# Designing a minibinder for ANL44

The target is ANL44, a protein from Synechococcus elongatus, and the sequence shown may be just one domain of it. Its site is mostly helical, mixing charged and polar side chains with aromatic and aliphatic ones.

Target sequence: MAVSSTFRYALIALIEVAKIRETGGVLQIEEIASQQHLPTKYLGQILTLLRKQGFLISQRGRHGGYRLAREPWQIRLIDIYYSLEEAQQAGASLPSHATSSAMVVDQLLHQIEAAWREPLEHYTLQDLRDQAEGLSDRSRMFYI

Starting minibinder, 69 residues: MPSEEEVDEFARRVYFRRAGRLAERYIKEGRDPEEVEAFREYAERHYPIFLEFMRQVNREEKRRRERRQ

Structure prediction before any mutation:
Amino acid sequence: MAVSSTFRYALIALIEVAKIRETGGVLQIEEIASQQHLPTKYLGQILTLLRKQGFLISQRGRHGGYRLAREPWQIRLIDIYYSLEEAQQAGASLPSHATSSAMVVDQLLHQIEAAWREPLEHYTLQDLRDQAEGLSDRSRMFYI
Amino acid sequence: MPSEEEVDEFARRVYFRRAGRLAERYIKEGRDPEEVEAFREYAERHYPIFLEFMRQVNREEKRRRERRQ
């Protein structure tokens, strides 16, 4: 239910990669780490996971880095969420639900989880990129 | 402070200007015309969702400024 720091930083990294997709460029890990004040090792783990899940393509060489494997408007946030949740949930076991108390609690938690995931089903990476650009726009005071 | 109507009008101009630039880029890249049209349809259908998201971001930014007083 709670948003993991891995998911938060994955979204931030994907926004930055999406920004330079329009120029055909690639984004190096050091650029993201510097801009977002993240440890490079931690960001590297996240980018590797995103590549394995099919969101990024790595390019090798001196001028290599990462680029998006799909268009930002084709990537729903829920797709990213489930890919990261599956990777982090490997080997986890769920408790038995043998009691009426557990069943009531599980039903409540299911309803809460469904409600907070609903925006992830509607928003895309394009939305995040557009909002981030709008906040940095010199005319953004019109949004307040 | 701009009115809600002024904010919405500005948001619409910015959103569709950016969508247009992206579509033009796709055309210059030689993308399939059907793919470009799918993006244009997405952009039209998606604007209300973008607008609601922008409003939520703006409300959170305002709350952060008020907490700094």

The binder presents two helices to a surface that includes the target's Glu22, Glu71, Trp73 and much of the stretch from His122 to Tyr143. All structures and binding outcomes here are computational estimates, and none has been measured. Each step makes substitutions in the best design so far and is compared with it.

## Step 1

What happens when the binder receives Arg25Met in its first helix and Phe53Tyr in its second?

Predicted affinity falls sharply, and the starting design stays. Arg25 lies against the target's Glu22, while Phe53 nestles among the target's Tyr123, Asp127, Leu128 and Gln131. The variant cannot be placed reliably, so either the lost charge or the added hydroxyl could be responsible.

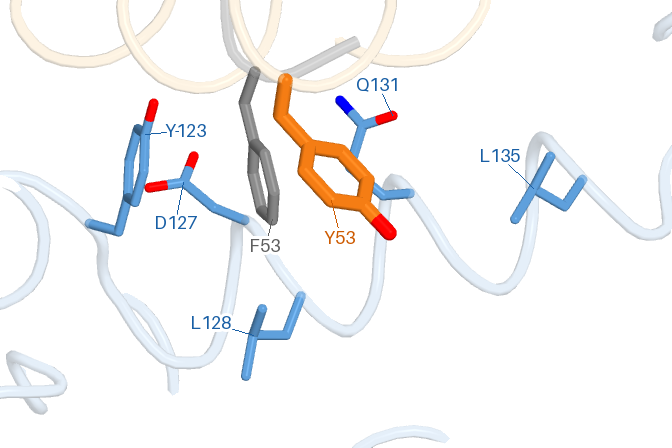
Phe53Tyr overlaid on the earlier pose near target Tyr123, Asp127, Leu128 and Gln131, with the old side chain gray, the new one orange and target residues blue. Only one of the repeated predictions is pictured each time, with dashes for its possible hydrogen bonds; the text counts only contacts that most of the models share.

## Step 2

How does the binder fare with Pro2Asp near its N-terminus and Tyr26Ala in the first helix?

It ranks far worse and is dropped. Pro2 only grazes the target, but Tyr26 hydrogen-bonds to the target's Glu71 and Trp73. Alanine cannot make those side-chain bonds, a plausible cause, although the variant has no dependable pose and the substitutions are not separated.

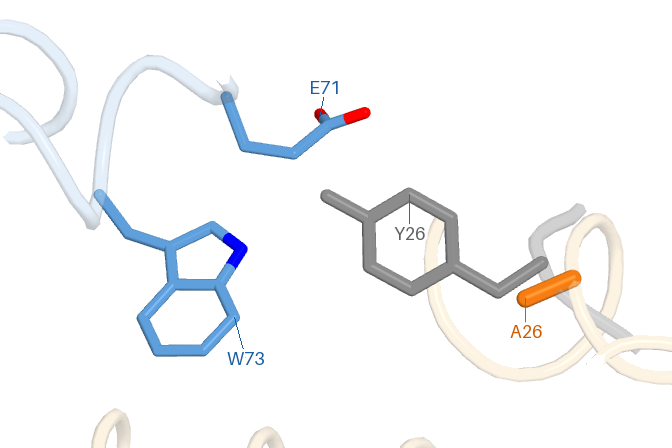
Tyr26Ala overlaid on the earlier pose, beside target Glu71 and Trp73.

## Step 3

What does Phe39Tyr do in the binder's second helix?

It is predicted to strengthen binding and is carried forward. Both rings rest on the target's Trp73. The pose shifts, binder Val57 reaches the target's Gln131, and binder Arg18 moves away from the like-charged target Arg129. The hydroxyl shows no hydrogen bond to the target, so the benefit may be indirect.

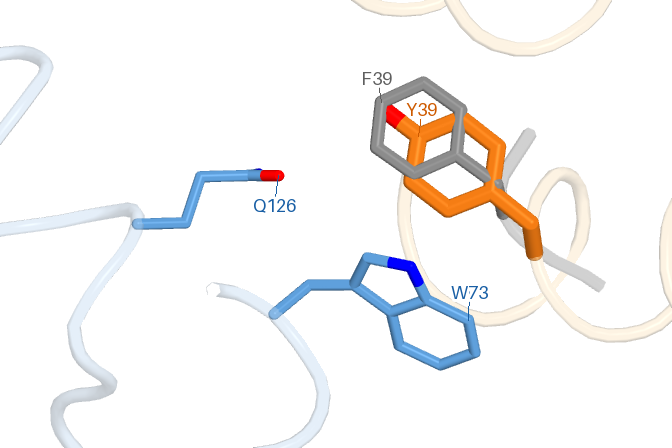
Phe39Tyr with target Trp73 and Gln126.

## Step 4

What follows from Arg45Glu and Asn58His, both in the binder's second helix?

The result is a large predicted loss, and neither is kept. Arg45 has no steady partner on the target, while Asn58 now hydrogen-bonds to the target's Arg138. Reversing a charge or disturbing that bond might matter, but the variant's position is too uncertain to tell.

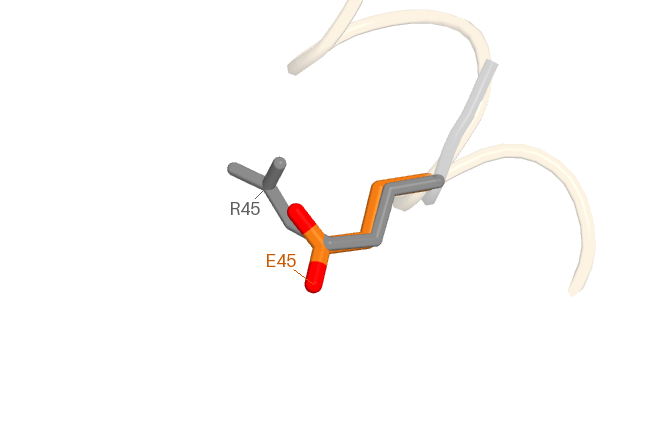
Arg45Glu overlaid on the earlier pose, with no target residue near enough to draw.

## Step 5

What is the effect of Leu22Tyr in the binder's first helix with Glu61Asp in its second?

Predicted affinity is about unchanged, so the best design so far stands. Leu22 makes little contact, whereas tyrosine packs against the target and hydrogen-bonds to its Arg129 and Asp130. The shorter Asp61 loses the salt bridge that Glu61 makes with the target's Arg138. The effects may cancel.

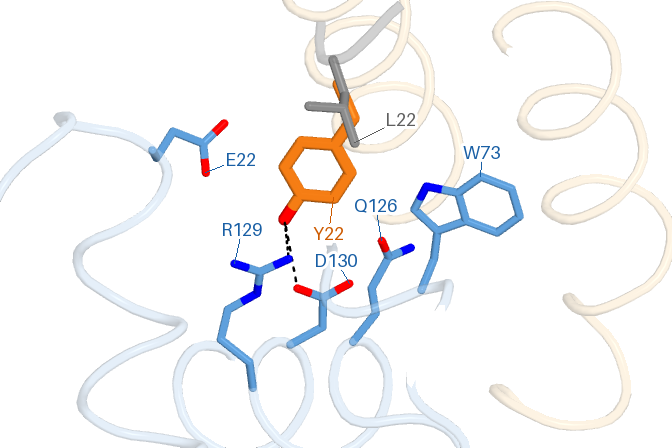
Leu22Tyr with target Glu22, Trp73, Gln126, Arg129 and Asp130.

## Step 6

How do Arg18Ala in the binder's first helix and Tyr42Arg in its second turn out?

They are predicted to weaken binding greatly and are discarded. Arg18 forms salt bridges with the target's Asp130 and Glu133, and Tyr42 lies on the target's Trp73 while hydrogen-bonding to its Thr124. No reliable pose emerges; losing either the charge pairing or the ring could explain it.

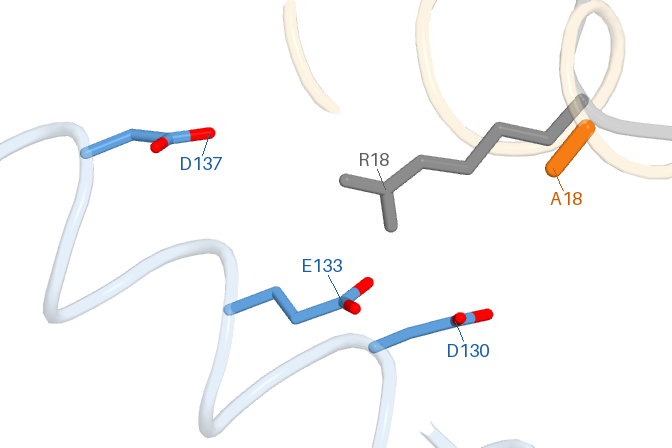
Arg18Ala overlaid on the earlier pose, near target Asp130, Glu133 and Asp137.

## Step 7

What if the binder's second helix takes Tyr42Val and Ile49Trp?

The variant ranks far worse, has no trustworthy pose and is set aside. Valine lacks the ring and hydroxyl that Tyr42 offers the target's Trp73 and Thr124. Tryptophan may also be too bulky where Ile49 meets the target's His122 and Tyr123. Both replacements of Tyr42 suggest it matters, though neither comes alone.

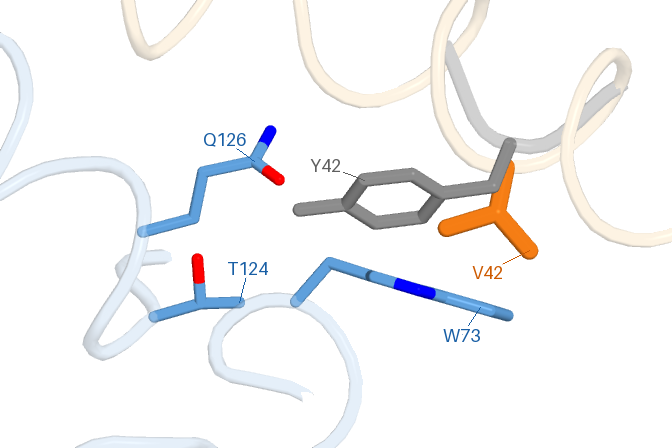
Tyr42Val overlaid on the earlier pose, near target Trp73, Thr124 and Gln126.

## Step 8

Where do the neighboring substitutions Phe53Ile and Met54Asn leave the binder?

It ranks about the same, and they are not adopted. Ile53 preserves the phenylalanine's packing on the target's Tyr123, Asp127 and Gln131, but misses its Leu128. Asn54 trades methionine's packing on the target's Gln131 for hydrogen bonds to that residue and to target Arg138, perhaps offsetting the smaller hydrophobic surface.

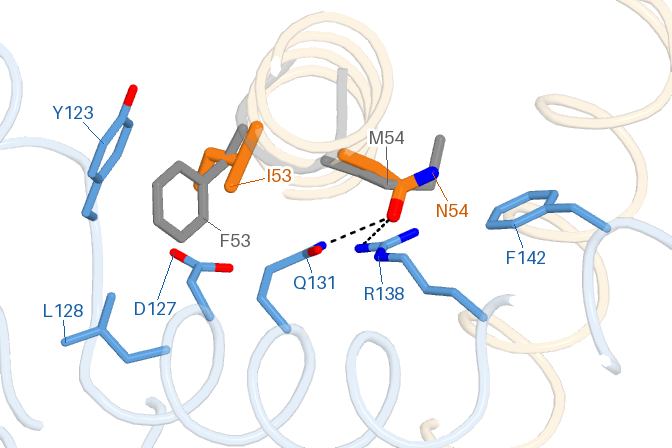
Phe53Ile and Met54Asn with target Tyr123, Asp127, Leu128, Gln131, Arg138 and Phe142.

## Step 9

What comes of Phe53Lys and Glu61Ile along the binder's second helix?

Predicted affinity decreases steeply, and both are rejected. Lysine brings a charge where Phe53 packs against the target's Tyr123 and Leu128, and isoleucine cannot reproduce Glu61's salt bridge with the target's Arg138. Either could be costly, and no dependable pose is available to distinguish them.

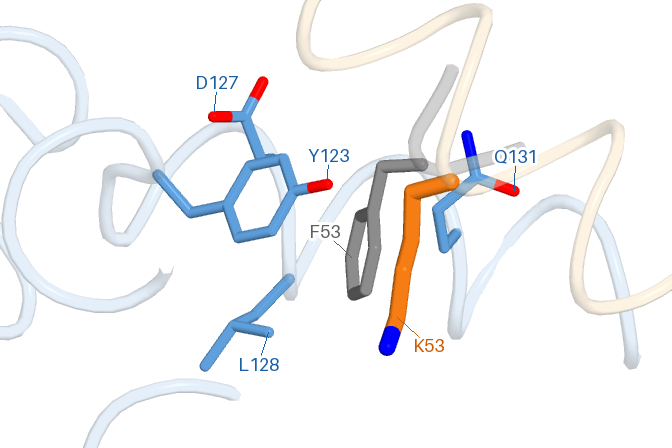
Phe53Lys overlaid on the earlier pose, among target Tyr123, Asp127, Leu128 and Gln131.

## Step 10

How does the binder respond to Tyr39Phe together with Arg65Ala near its C-terminus?

It ranks worse, so Tyr39 and Arg65 remain. Phe39 still rests on the target's Trp73, but Ala65 gives up the arginine's packing on the target's Phe142. The outcome agrees with the preference for tyrosine in step 3, although shortening residue 65 may contribute.

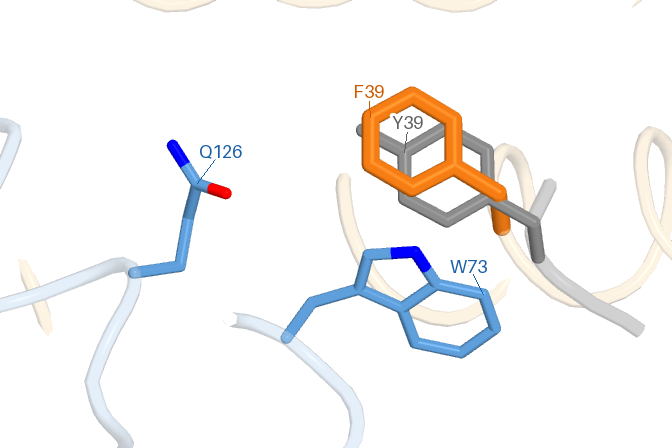
Tyr39Phe with target Trp73 and Gln126.

## Step 11

What do His46Lys and Phe50Tyr do in the middle of the binder's second helix?

Predicted affinity rises, and both are carried forward. His46 hydrogen-bonds to the target's Asp127; lysine makes a salt bridge there and also bonds to the backbone of target His122. Phe50 by now touches only lightly, whereas Tyr50 packs on the target's Asp130, Gln131 and Gly134. Both seem suited to this polar, acidic surface, and neither can be credited alone.

The pose also shifts: binder Phe10 gains the target's Asp137, Arg138 and Met141, while binder Phe53 leaves the target's Tyr123, Asp127 and Leu128.

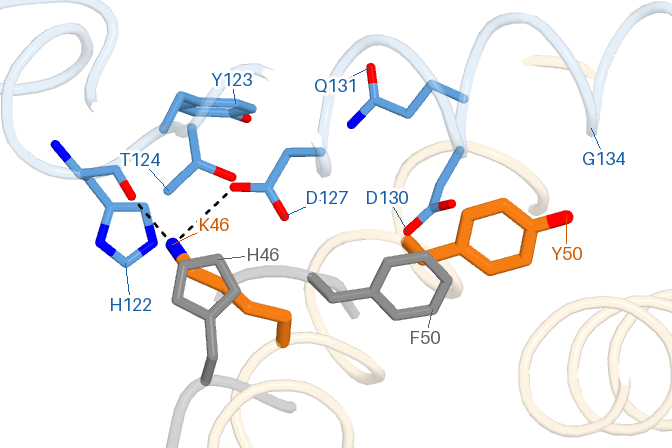
His46Lys and Phe50Tyr with target His122, Tyr123, Thr124, Asp127, Asp130, Gln131 and Gly134.

## Step 12

What does Phe53Met do on its own in the binder's second helix?

It is predicted to weaken binding, and Phe53 stays. Both side chains pack on the target's Gln131 and Leu135, so the contacts do not explain the difference. Methionine's flexibility may be a drawback compared with a rigid ring.

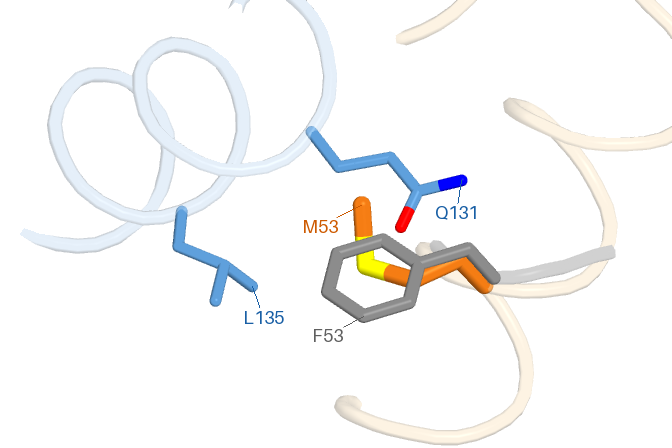
Phe53Met with target Gln131 and Leu135.

## Step 13

What happens with Val14Trp and Leu22Arg in the binder's first helix?

The pair gives a predicted gain and joins the best design so far. Val14 only brushes the target's Asp137, while tryptophan spreads over the target's Asp130, Glu133, Gly134 and Asp137 and hydrogen-bonds to the last. The glycine probably leaves room for this broad ring. Binder Arg22 replaces a lightly touching leucine and forms a salt bridge with the target's Glu22, despite lying near the target's Arg129. Either substitution, or both, may help.

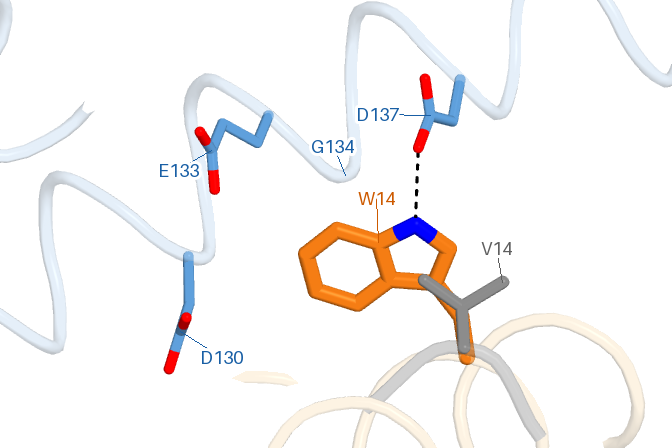
Val14Trp with target Asp130, Glu133, Gly134 and Asp137.

## Step 14

How does Val57Gly play out in the binder's second helix?

Predicted affinity falls a long way, and valine is retained. Val57 packs on the target's Leu135, whereas glycine only skims the target's Arg138 and Phe142. The pose shifts, taking binder Phe10 off the target's Asp137 and Arg138. The likely cost is lost hydrophobic contact, possibly compounded by glycine's tendency to loosen helices.

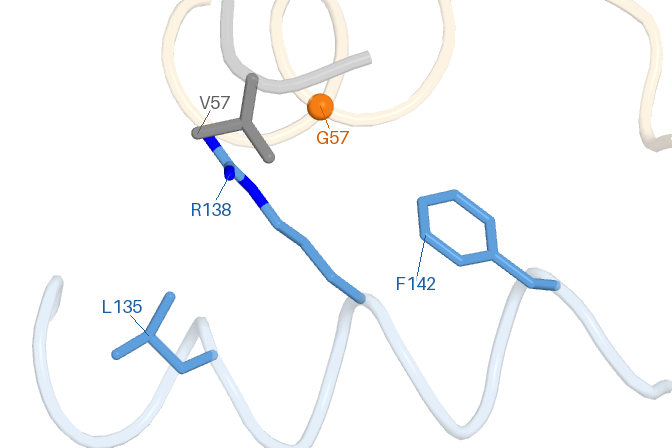
Val57Gly with target Leu135, Arg138 and Phe142.

## Step 15

What results from Trp14Ile in the binder's first helix and Asn58His in its second?

Predicted affinity decreases, and neither is kept. Isoleucine loses the tryptophan's broad packing and hydrogen bond, merely grazing the target's Asp137. His58 loses the asparagine's hydrogen bond to the target's Arg138. Both losses could contribute. Since this variant also carries His58, the far larger drop in step 4 may owe something to Arg45Glu, though the surrounding design differs.

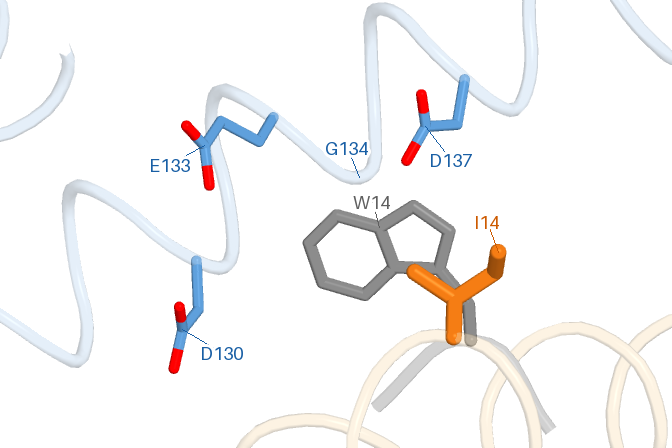
Trp14Ile with target Asp130, Glu133, Gly134 and Asp137.

## Step 16

How do Tyr15Phe in the binder's first helix and Glu44Leu in its second compare with the best design so far?

The variant ranks about level and is not adopted. Either ring at binder position 15 makes only glancing contact with the target's Asp130, and neither side chain at 44 engages the target steadily. These peripheral positions appear tolerant.

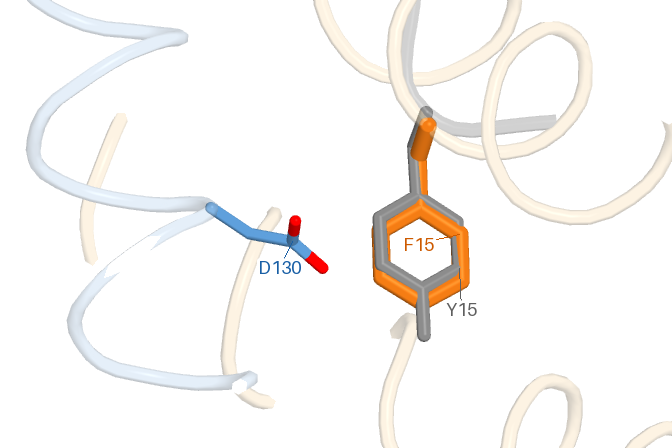
Tyr15Phe with target Asp130.

## Step 17

What is the effect of Arg65Tyr near the binder's C-terminus?

Predicted affinity hardly changes, and Arg65 stays. The arginine now packs on the target's Tyr143, while the tyrosine finds no steady partner. Binder Glu61 gains a hydrogen bond to that same target residue, which may compensate.

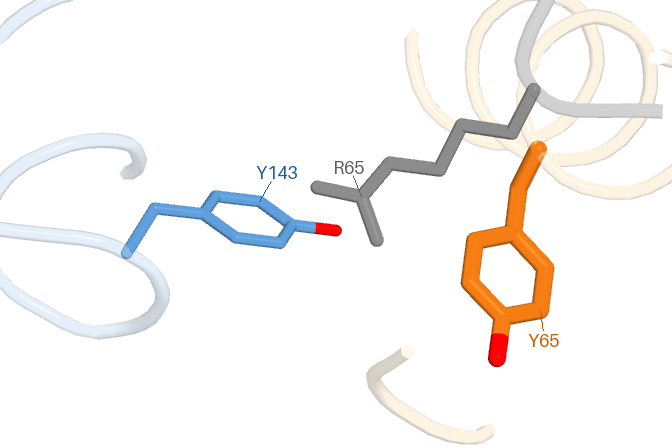
Arg65Tyr with target Tyr143.

## What this target wants

The best design overall comes from step 13 and carries Val14Trp, Leu22Arg, Phe39Tyr, His46Lys and Phe50Tyr. It ranks far better than the start, and its interface is predicted with confidence.

Final sequence: MPSEEEVDEFARRWYFRRAGRRAERYIKEGRDPEEVEAYREYAERKYPIYLEFMRQVNREEKRRRERRQ

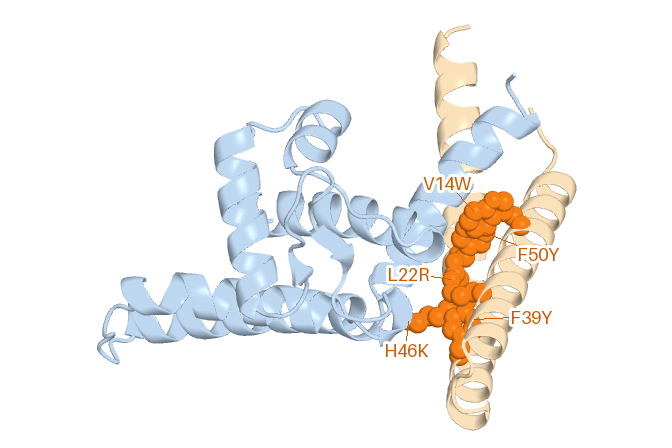
The final complex, with the target pale blue, the binder pale orange and side chains that differ from the start as orange spheres.

The predictions favor aromatic rings along the interface. Binder Tyr26, Tyr39 and Tyr42 gather around the target's Trp73, while binder Trp14 and Tyr50 cover the surface around the target's Gly134. Binder Phe10 lies against the target's Met141 and Phe142, though it is never varied. The target's Leu135 is met by hydrophobic side chains, binder Phe53 and Val57.

They also favor matching charges and hydrogen-bond partners. Binder Arg18 faces the target's Glu133 and Asp137, binder Arg22 and Arg25 its Glu22, binder Arg31 its Glu71, and binder Lys46 its Asp127. The target's Arg138 pairs with binder Asn58 and Glu61.

The clearest single substitutions to avoid are Val57Gly and, less severely, Phe53Met. Paired substitutions also caution against shrinking binder Trp14, removing the rings at 26 or 42, putting a charge at 53, or removing the charges at 18, 25 or 61. Binder positions 15, 44 and 65 appear to allow more freedom.